# Side chains at the interface of a minibinder and an acyl carrier protein

The starting design is an 86-residue minibinder that rests two helices against its target, an acyl carrier protein from Streptomyces.

Target sequence: MDARFTALLRPFLKHTGPDDLTLTPDTDLRALGVDSMQAIELLFAVEDTYGITLPDEELNDTTFATAGSLWRVIAAQLPEEAGERTDDGPVPAPGTGADGRATA

Starting design: PSPLMRRQAPRLFEEFLRIRRAKAPRGGEPATVTALKRAIRLFYYLFLLPNTEPSKLPALRRLLAEASRAESVAELRRIVREMYAV

The two are predicted to dock like this:
């Protein structure tokens, strides 16, 4: 789960201070105080934060059951190639072409 | 015994409006209507379904479909009141 998502989610949860709460994909949102009104507010906060719109069919009790189920739906709406490319390794720039000794 | 929220249906809708306006919707009424439709859908699944007798669910599903077609805040407010009157 994204750290930004867990920081966004934390204020909606009751009875657990930041020191005591470990958010996992199995974290039960209803048990921690996310009722229907909190879920609606959370929906809007998520969509505003990530600039996305969750599909209408995902607006159900399954999506808002756990932190993991909600994150999975959010992640499916995010751009896949937005800056998380892992290259095989750095390609040396030709600007280091002066690796030969210039004083020789 | 869980209390029915029939007496609070207008307050819940006004809370939806308050939450959305506090988030400053940029698209005016069409964007507000779209946001309210989505909020009503979540409210249906998270509150109405578990708190309504199964024999009443077909009427609630018809009202949810009507809300999906609504084009004004006033229409949505009426539909939410009808959902609680079922």
């Amino acid at each position: 789960m994204d750290a930004r998502f867990t920081a966004l989610l934390r204020p909606f949860l009751k009875h657990t201070g930041p020191d005591d709460l470990t958010l996992t994909p199995d974290t039960d949102l209803r048990a921690l105080g996310v009722d229907s009104m909190q879920a609606i507010e959370l929906l809007f906060a998520v969509e505003d934060t990530y600039g996305i719109t969750l599909p209408d069919e995902e607006l159900n009790d399954t999506t808002f059951a756990t932190a993991g189920s909600l994150w999975r739906v959010i992640a499916a709406q995010l751009p896949e190639e937005a800056g998380e490319r892992t290259d095989d390794g750095p390609v040396p720039a030709p600007g280091t072409g002066a690796d030969g000794r210039a004083t020789a | 015994p869980s209390p029915l929220m029939r007496r609070q249906a207008p307050r819940l809708f006004e809370e939806f409006l308050r939450i959305r306006r506090a988030k400053a919707p940029r698209g005016g009424e069409p964007a507000t209507v779209t946001a309210l439709k989505r909020a009503i859908r979540l409210f249906y699944y998270l509150f109405l379904l578990p708190n309504t007798e199964p024999s009443k669910l077909p009427a609630l599903r018809r009202l949810l479909a009507e809300a999906s077609r609504a084009e004004s805040v006033a229409e949505l407010r009426r539909i939410v009141r009808e959902m609680y009157a079922v």

Binder helix 1 lays L12, F16 and I19 along the target's M37, I40, E41 and F44. On helix 2, L42 sits among the target's I40, L43, L59 and F64, while R38 forms salt bridges with target E47 and D56. All structures here are predicted, and every effect is computed from the modelled interface rather than measured. Each mutant is built from, and compared with, the best design so far, called the template.

## Around target S36 and M37

Introduced into this binder, F47->I is predicted to impair binding severely. F47, on helix 2, only grazes target S36, and the mutant cannot be placed reliably on the target. So slight a contact does not explain the loss. F47 stays.

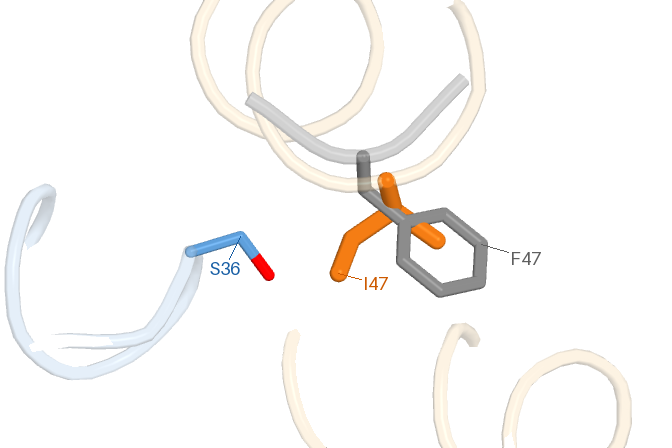
F47->I is laid onto the template's pose near target S36, with the old side chain gray, the new one orange and the target's residues blue. Dashes in these pictures mark polar contacts in a single prediction; the discussion ignores those that don't recur across predictions.

The mutant with E14->R and L46->M is predicted to bind about as tightly as the template. Position 14, on helix 1, has no lasting target contact in either form. On helix 2, methionine keeps leucine's contacts with target S36 and D61 and adds A39 and F64. The broader packing brings no evident gain, and neither edit is kept.

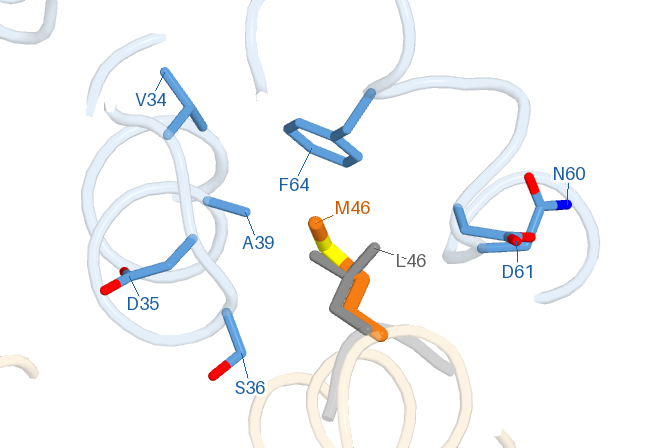
L46->M is shown with target residues including S36, A39, D61 and F64.

Combining L12->F with R38->M is expected to strongly disfavor complex formation. L12 lay against target M37, and R38 held two salt bridges and a hydrogen bond to the backbone of target L54. Methionine cannot replace these polar links, a plausible cause, but the mutant has no dependable bound model and the edits are not separated. Both are dropped.

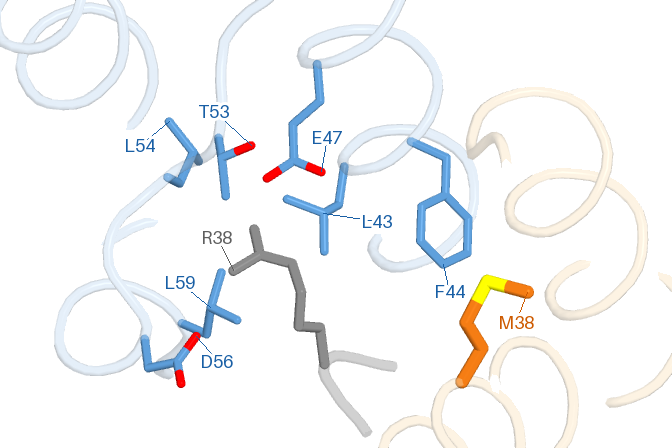
R38->M is laid onto the template's pose beside target E47, L54 and D56.

For L12->N with F43->E, the computed verdict is favorable. Asparagine loosens the contact with target M37. On helix 2, F43 only brushed target S36 and I40, whereas glutamate hydrogen-bonds to S36. Trading an underused ring for a polar partner may be what helps, though either edit could contribute. Both enter the template.

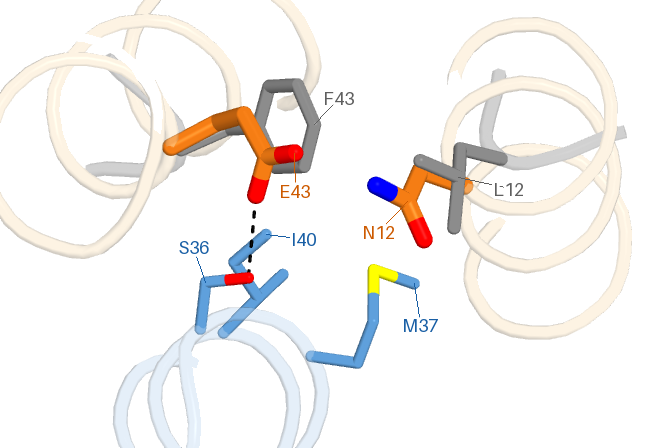
F43->E and L12->N are shown with target S36, M37 and I40.

When F16->M and F47->H are introduced into the template, predicted binding improves. Methionine keeps the ring's contacts with target M37 and I40 but leaves target F44, against which binder I19 and K23 now settle. Histidine, like F47 before it, hardly meets target S36. The flexible methionine may let helix 1 seat better, but neither edit is isolated. Both are carried forward.

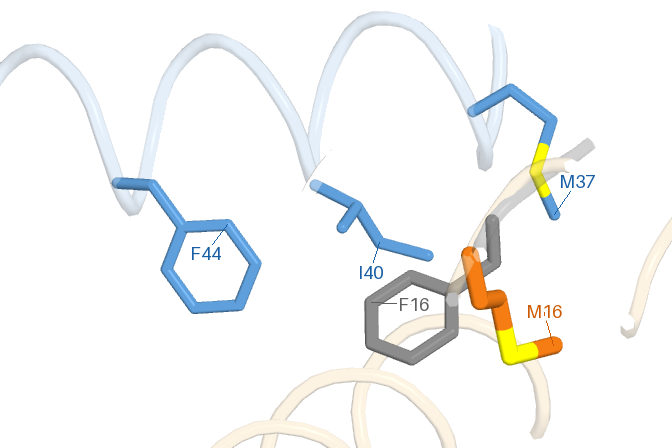
F16->M is shown with target M37, I40 and F44.

## Along the target helix from M37 to D48

In this binder, R20->A is predicted to improve binding greatly. Neither side chain does more than skim target F44, but nearby on helix 1, K23 gains salt bridges to target E47 and D48. Removing a bulky positive neighbor may free the lysine to reach them. This apparently outweighs binder E15 moving near the like-charged target E41 and binder A35 easing off target F44. A20 joins the template.

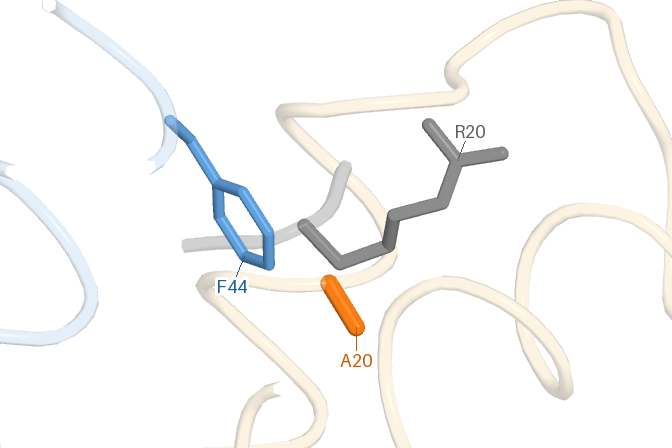
R20->A is shown beside target F44.

The mutant carrying A35->I and Y45->H has about the same modelled affinity as the template. On helix 2, isoleucine reaches target F44, which alanine scarcely met, while histidine keeps target N60 but gives up tyrosine's contacts with L59 and D61. The changes may cancel, or both may matter little. Neither is kept.

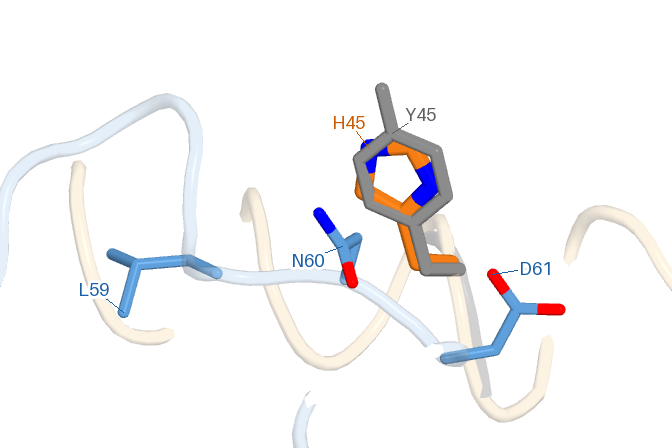
Y45->H is shown with target L59, N60 and D61.

Pairing N12->M with L36->Y is expected to disfavor complex formation. In this template N12 rests against target M37, as does methionine. Binder position 36, on helix 2, makes no consistent target contact before or after, so the contacts leave the decline unexplained. The template stands.

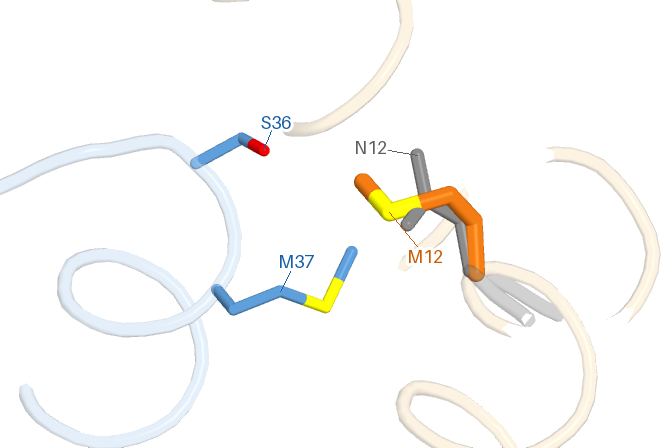
N12->M is shown with target S36 and M37.

For N12->Y with I19->E, the predicted verdict is neutral. Tyrosine maintains the contact with target M37. Glutamate preserves isoleucine's packing against target I40, E41 and F44, probably through its methylene groups. It brings negative charge near target E41, but binder E15 no longer does, which may compensate. Neither edit is retained.

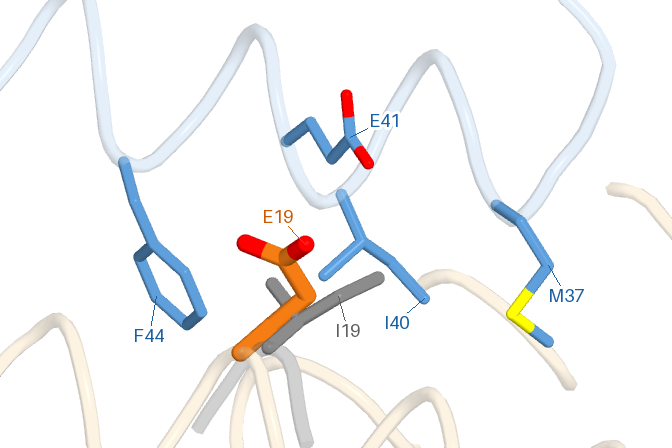
I19->E is shown with target M37, I40, E41 and F44.

When M16->L is introduced into the template, predicted binding holds steady. Leucine keeps target M37 but loses I40, while binder I19 picks up target M37. The patch seems to accept either aliphatic side chain, and M16 stays.

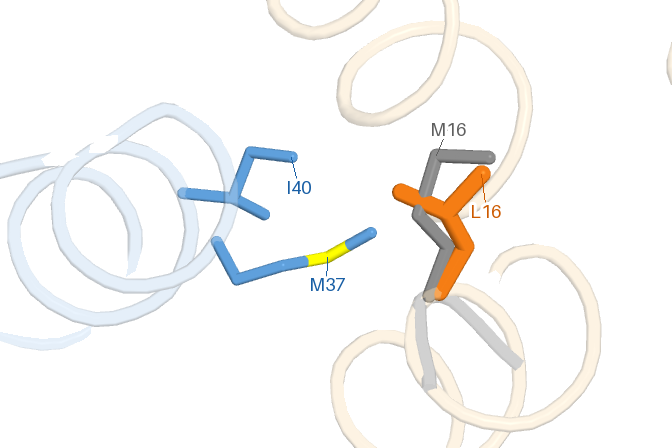
M16->L is shown with target M37 and I40.

## Helix 2 and the surrounding rim

Introduced together, R38->K and L46->D are predicted to impair binding severely. Lysine retains the salt bridge to target E47 but loses D56 and the L54 backbone, presumably because one amine cannot span what arginine's guanidinium does. Aspartate gains a salt bridge to target R30 and a hydrogen bond to the S36 backbone, but gives up packing against D61 and F64. Either edit could be responsible, and both are dropped.

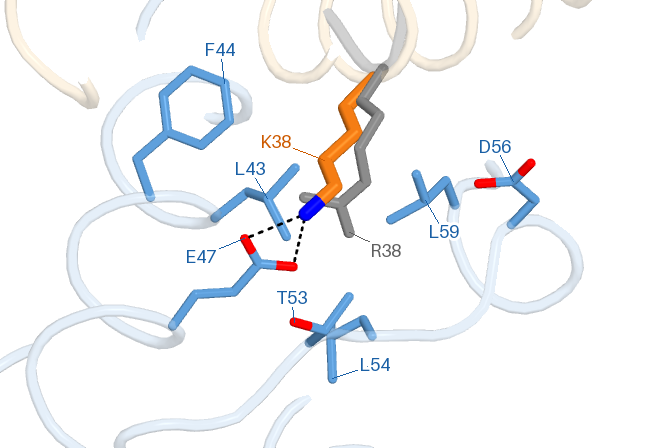
R38->K is shown with target residues including E47, L54 and D56.

The L42->F mutant is predicted to bind far less tightly than the template. Leucine fits among target A39, I40, L43, L59 and F64. Phenylalanine loses A39 and F64 and meets F44 instead, and binder R41 comes away from target L59. This hydrophobic pocket appears to select for shape, accommodating a rigid ring poorly. L42 stays.

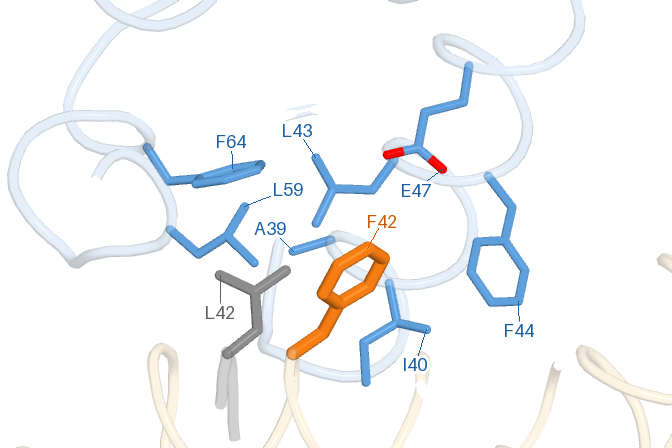
L42->F is shown with target residues including A39, I40, L43, F44, L59 and F64.

L46->F is expected to disfavor complex formation. The ring keeps leucine's contacts with target S36, D61 and F64 and adds R30, D35 and A39, and a backbone hydrogen bond to R30 appears. These gains do not explain the decline, though the ring may crowd the site. L46 stays.

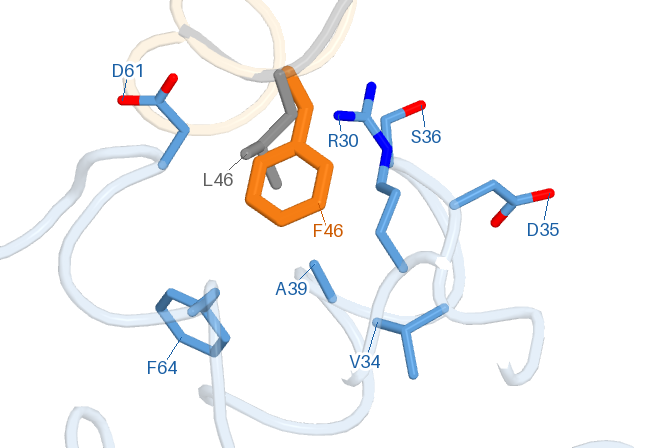
L46->F is shown with target residues including R30, D35, S36, D61 and F64.

For N12->M alone, the computed verdict is neutral. Both side chains lie against target M37, and N12 is retained. This suggests that the earlier decline came from L36->Y, perhaps through an effect on the binder's own fold.

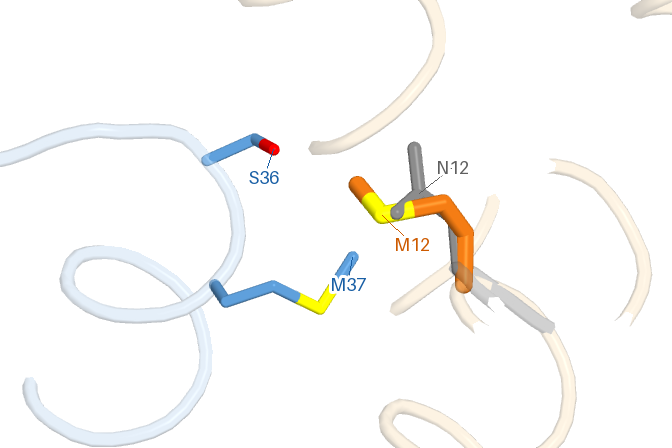
N12->M is shown beside target S36 and M37.

When R38->Y and L46->M are introduced into the template, predicted binding declines sharply. Tyrosine lies against target L43, F44, T53 and L59 but forfeits both salt bridges and the backbone hydrogen bond. Methionine keeps leucine's contacts and adds target A39. Since L46->M was tolerated in an earlier pair, losing arginine is the likelier cause. Neither edit is kept.

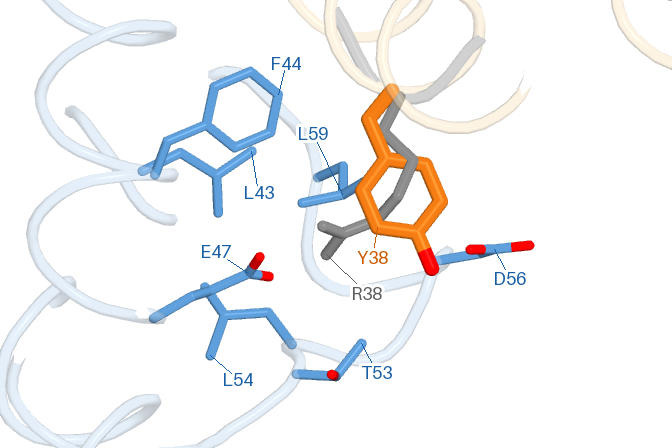
R38->Y is shown with target residues including F44, E47, T53 and D56.

In this binder, N12->M with Y45->A has no appreciable effect on predicted binding. Position 12 still meets target M37, while alanine keeps target N60 and lets go of L59 and D61. The tyrosine ring therefore seems to contribute little against this loop. The template is unchanged.

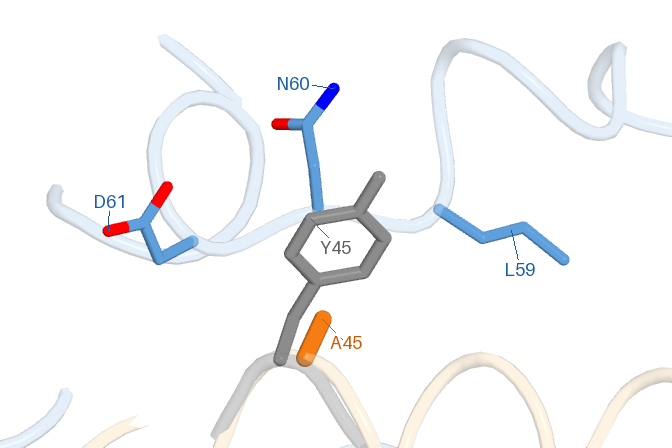
Y45->A is shown with target L59, N60 and D61.

The E43->H mutant is predicted to bind about as tightly as the template. Histidine preserves the hydrogen bond to target S36 and also rests against it, suggesting that the bond matters more than a negative charge. E43 stays.

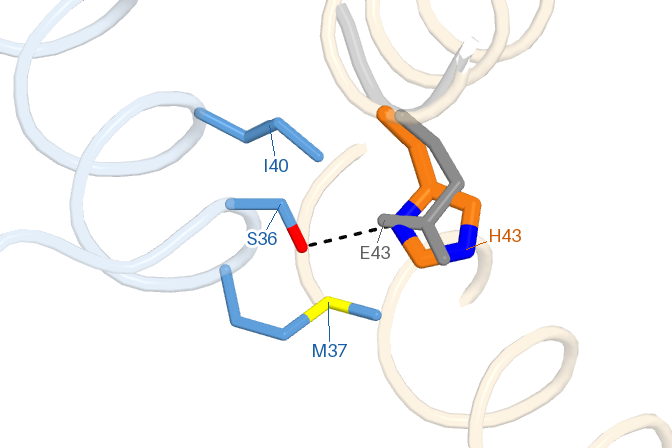
E43->H is shown with target S36, M37 and I40.

## Helix 1 opposite target F44

Combining I19->N with A20->Y is expected to strongly disfavor complex formation. Asparagine hydrogen-bonds to target E41 but loses isoleucine's packing against I40 and F44. Tyrosine now meets those two residues, and binder K23 loses its salt bridge to target D48. Lost packing at position 19 and renewed bulk at position 20 are both plausible causes. Neither edit is kept.

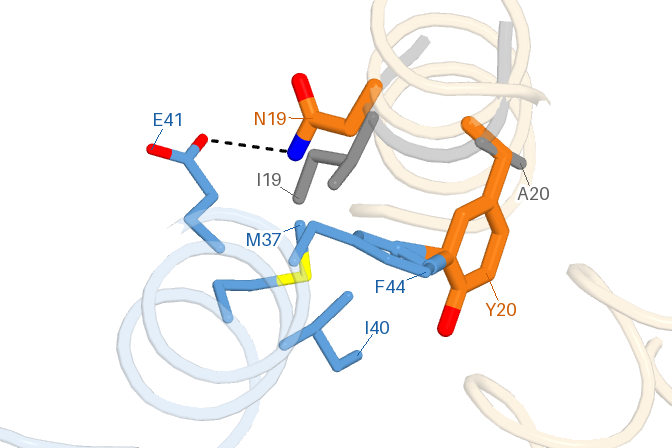
I19->N and A20->Y are shown with target M37, I40, E41 and F44.

## The whole interface

The best design carries L12->N, F16->M, R20->A, F43->E and F47->H. Its interface is modelled with confidence, and its predicted binding is far better than that of the start.

Best design: PSPLMRRQAPRNFEEMLRIARAKAPRGGEPATVTALKRAIRLEYYLHLLPNTEPSKLPALRRLLAEASRAESVAELRRIVREMYAV

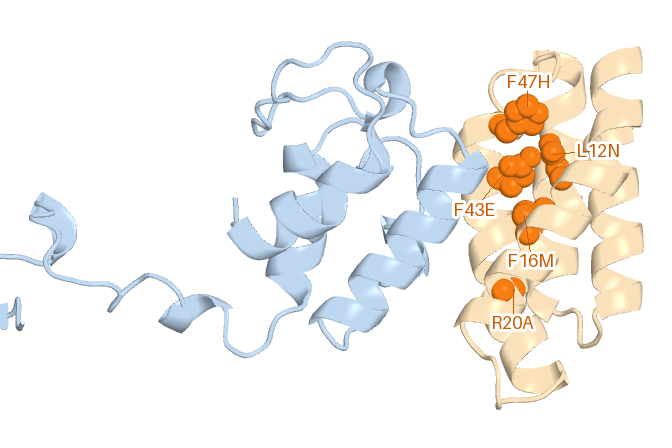
The whole complex is shown with the target pale blue, the binder pale orange and the side chains that differ from the start as orange spheres.

The predictions favor a closely fitted hydrophobic center bordered by positive charges. On binder helix 2, they favor leucine at 42 for the pocket, arginine at 38 to link target E47, D56 and the L54 backbone, leucine or methionine at 46, and a hydrogen-bonding partner for target S36 at 43. On helix 1, they favor methionine or leucine at 16, a side chain at 19 that covers target I40 and F44, and a small residue at 20, with K23 reaching target E47 and D48. Binder positions 12 and 45 appear tolerant.

The changes to avoid, by these predictions, are phenylalanine at binder position 42 or 46 and isoleucine at 47. Paired edits also argue, less directly, against replacing R38 and against aspartate at 46, asparagine at 19 and tyrosine at 20 or 36.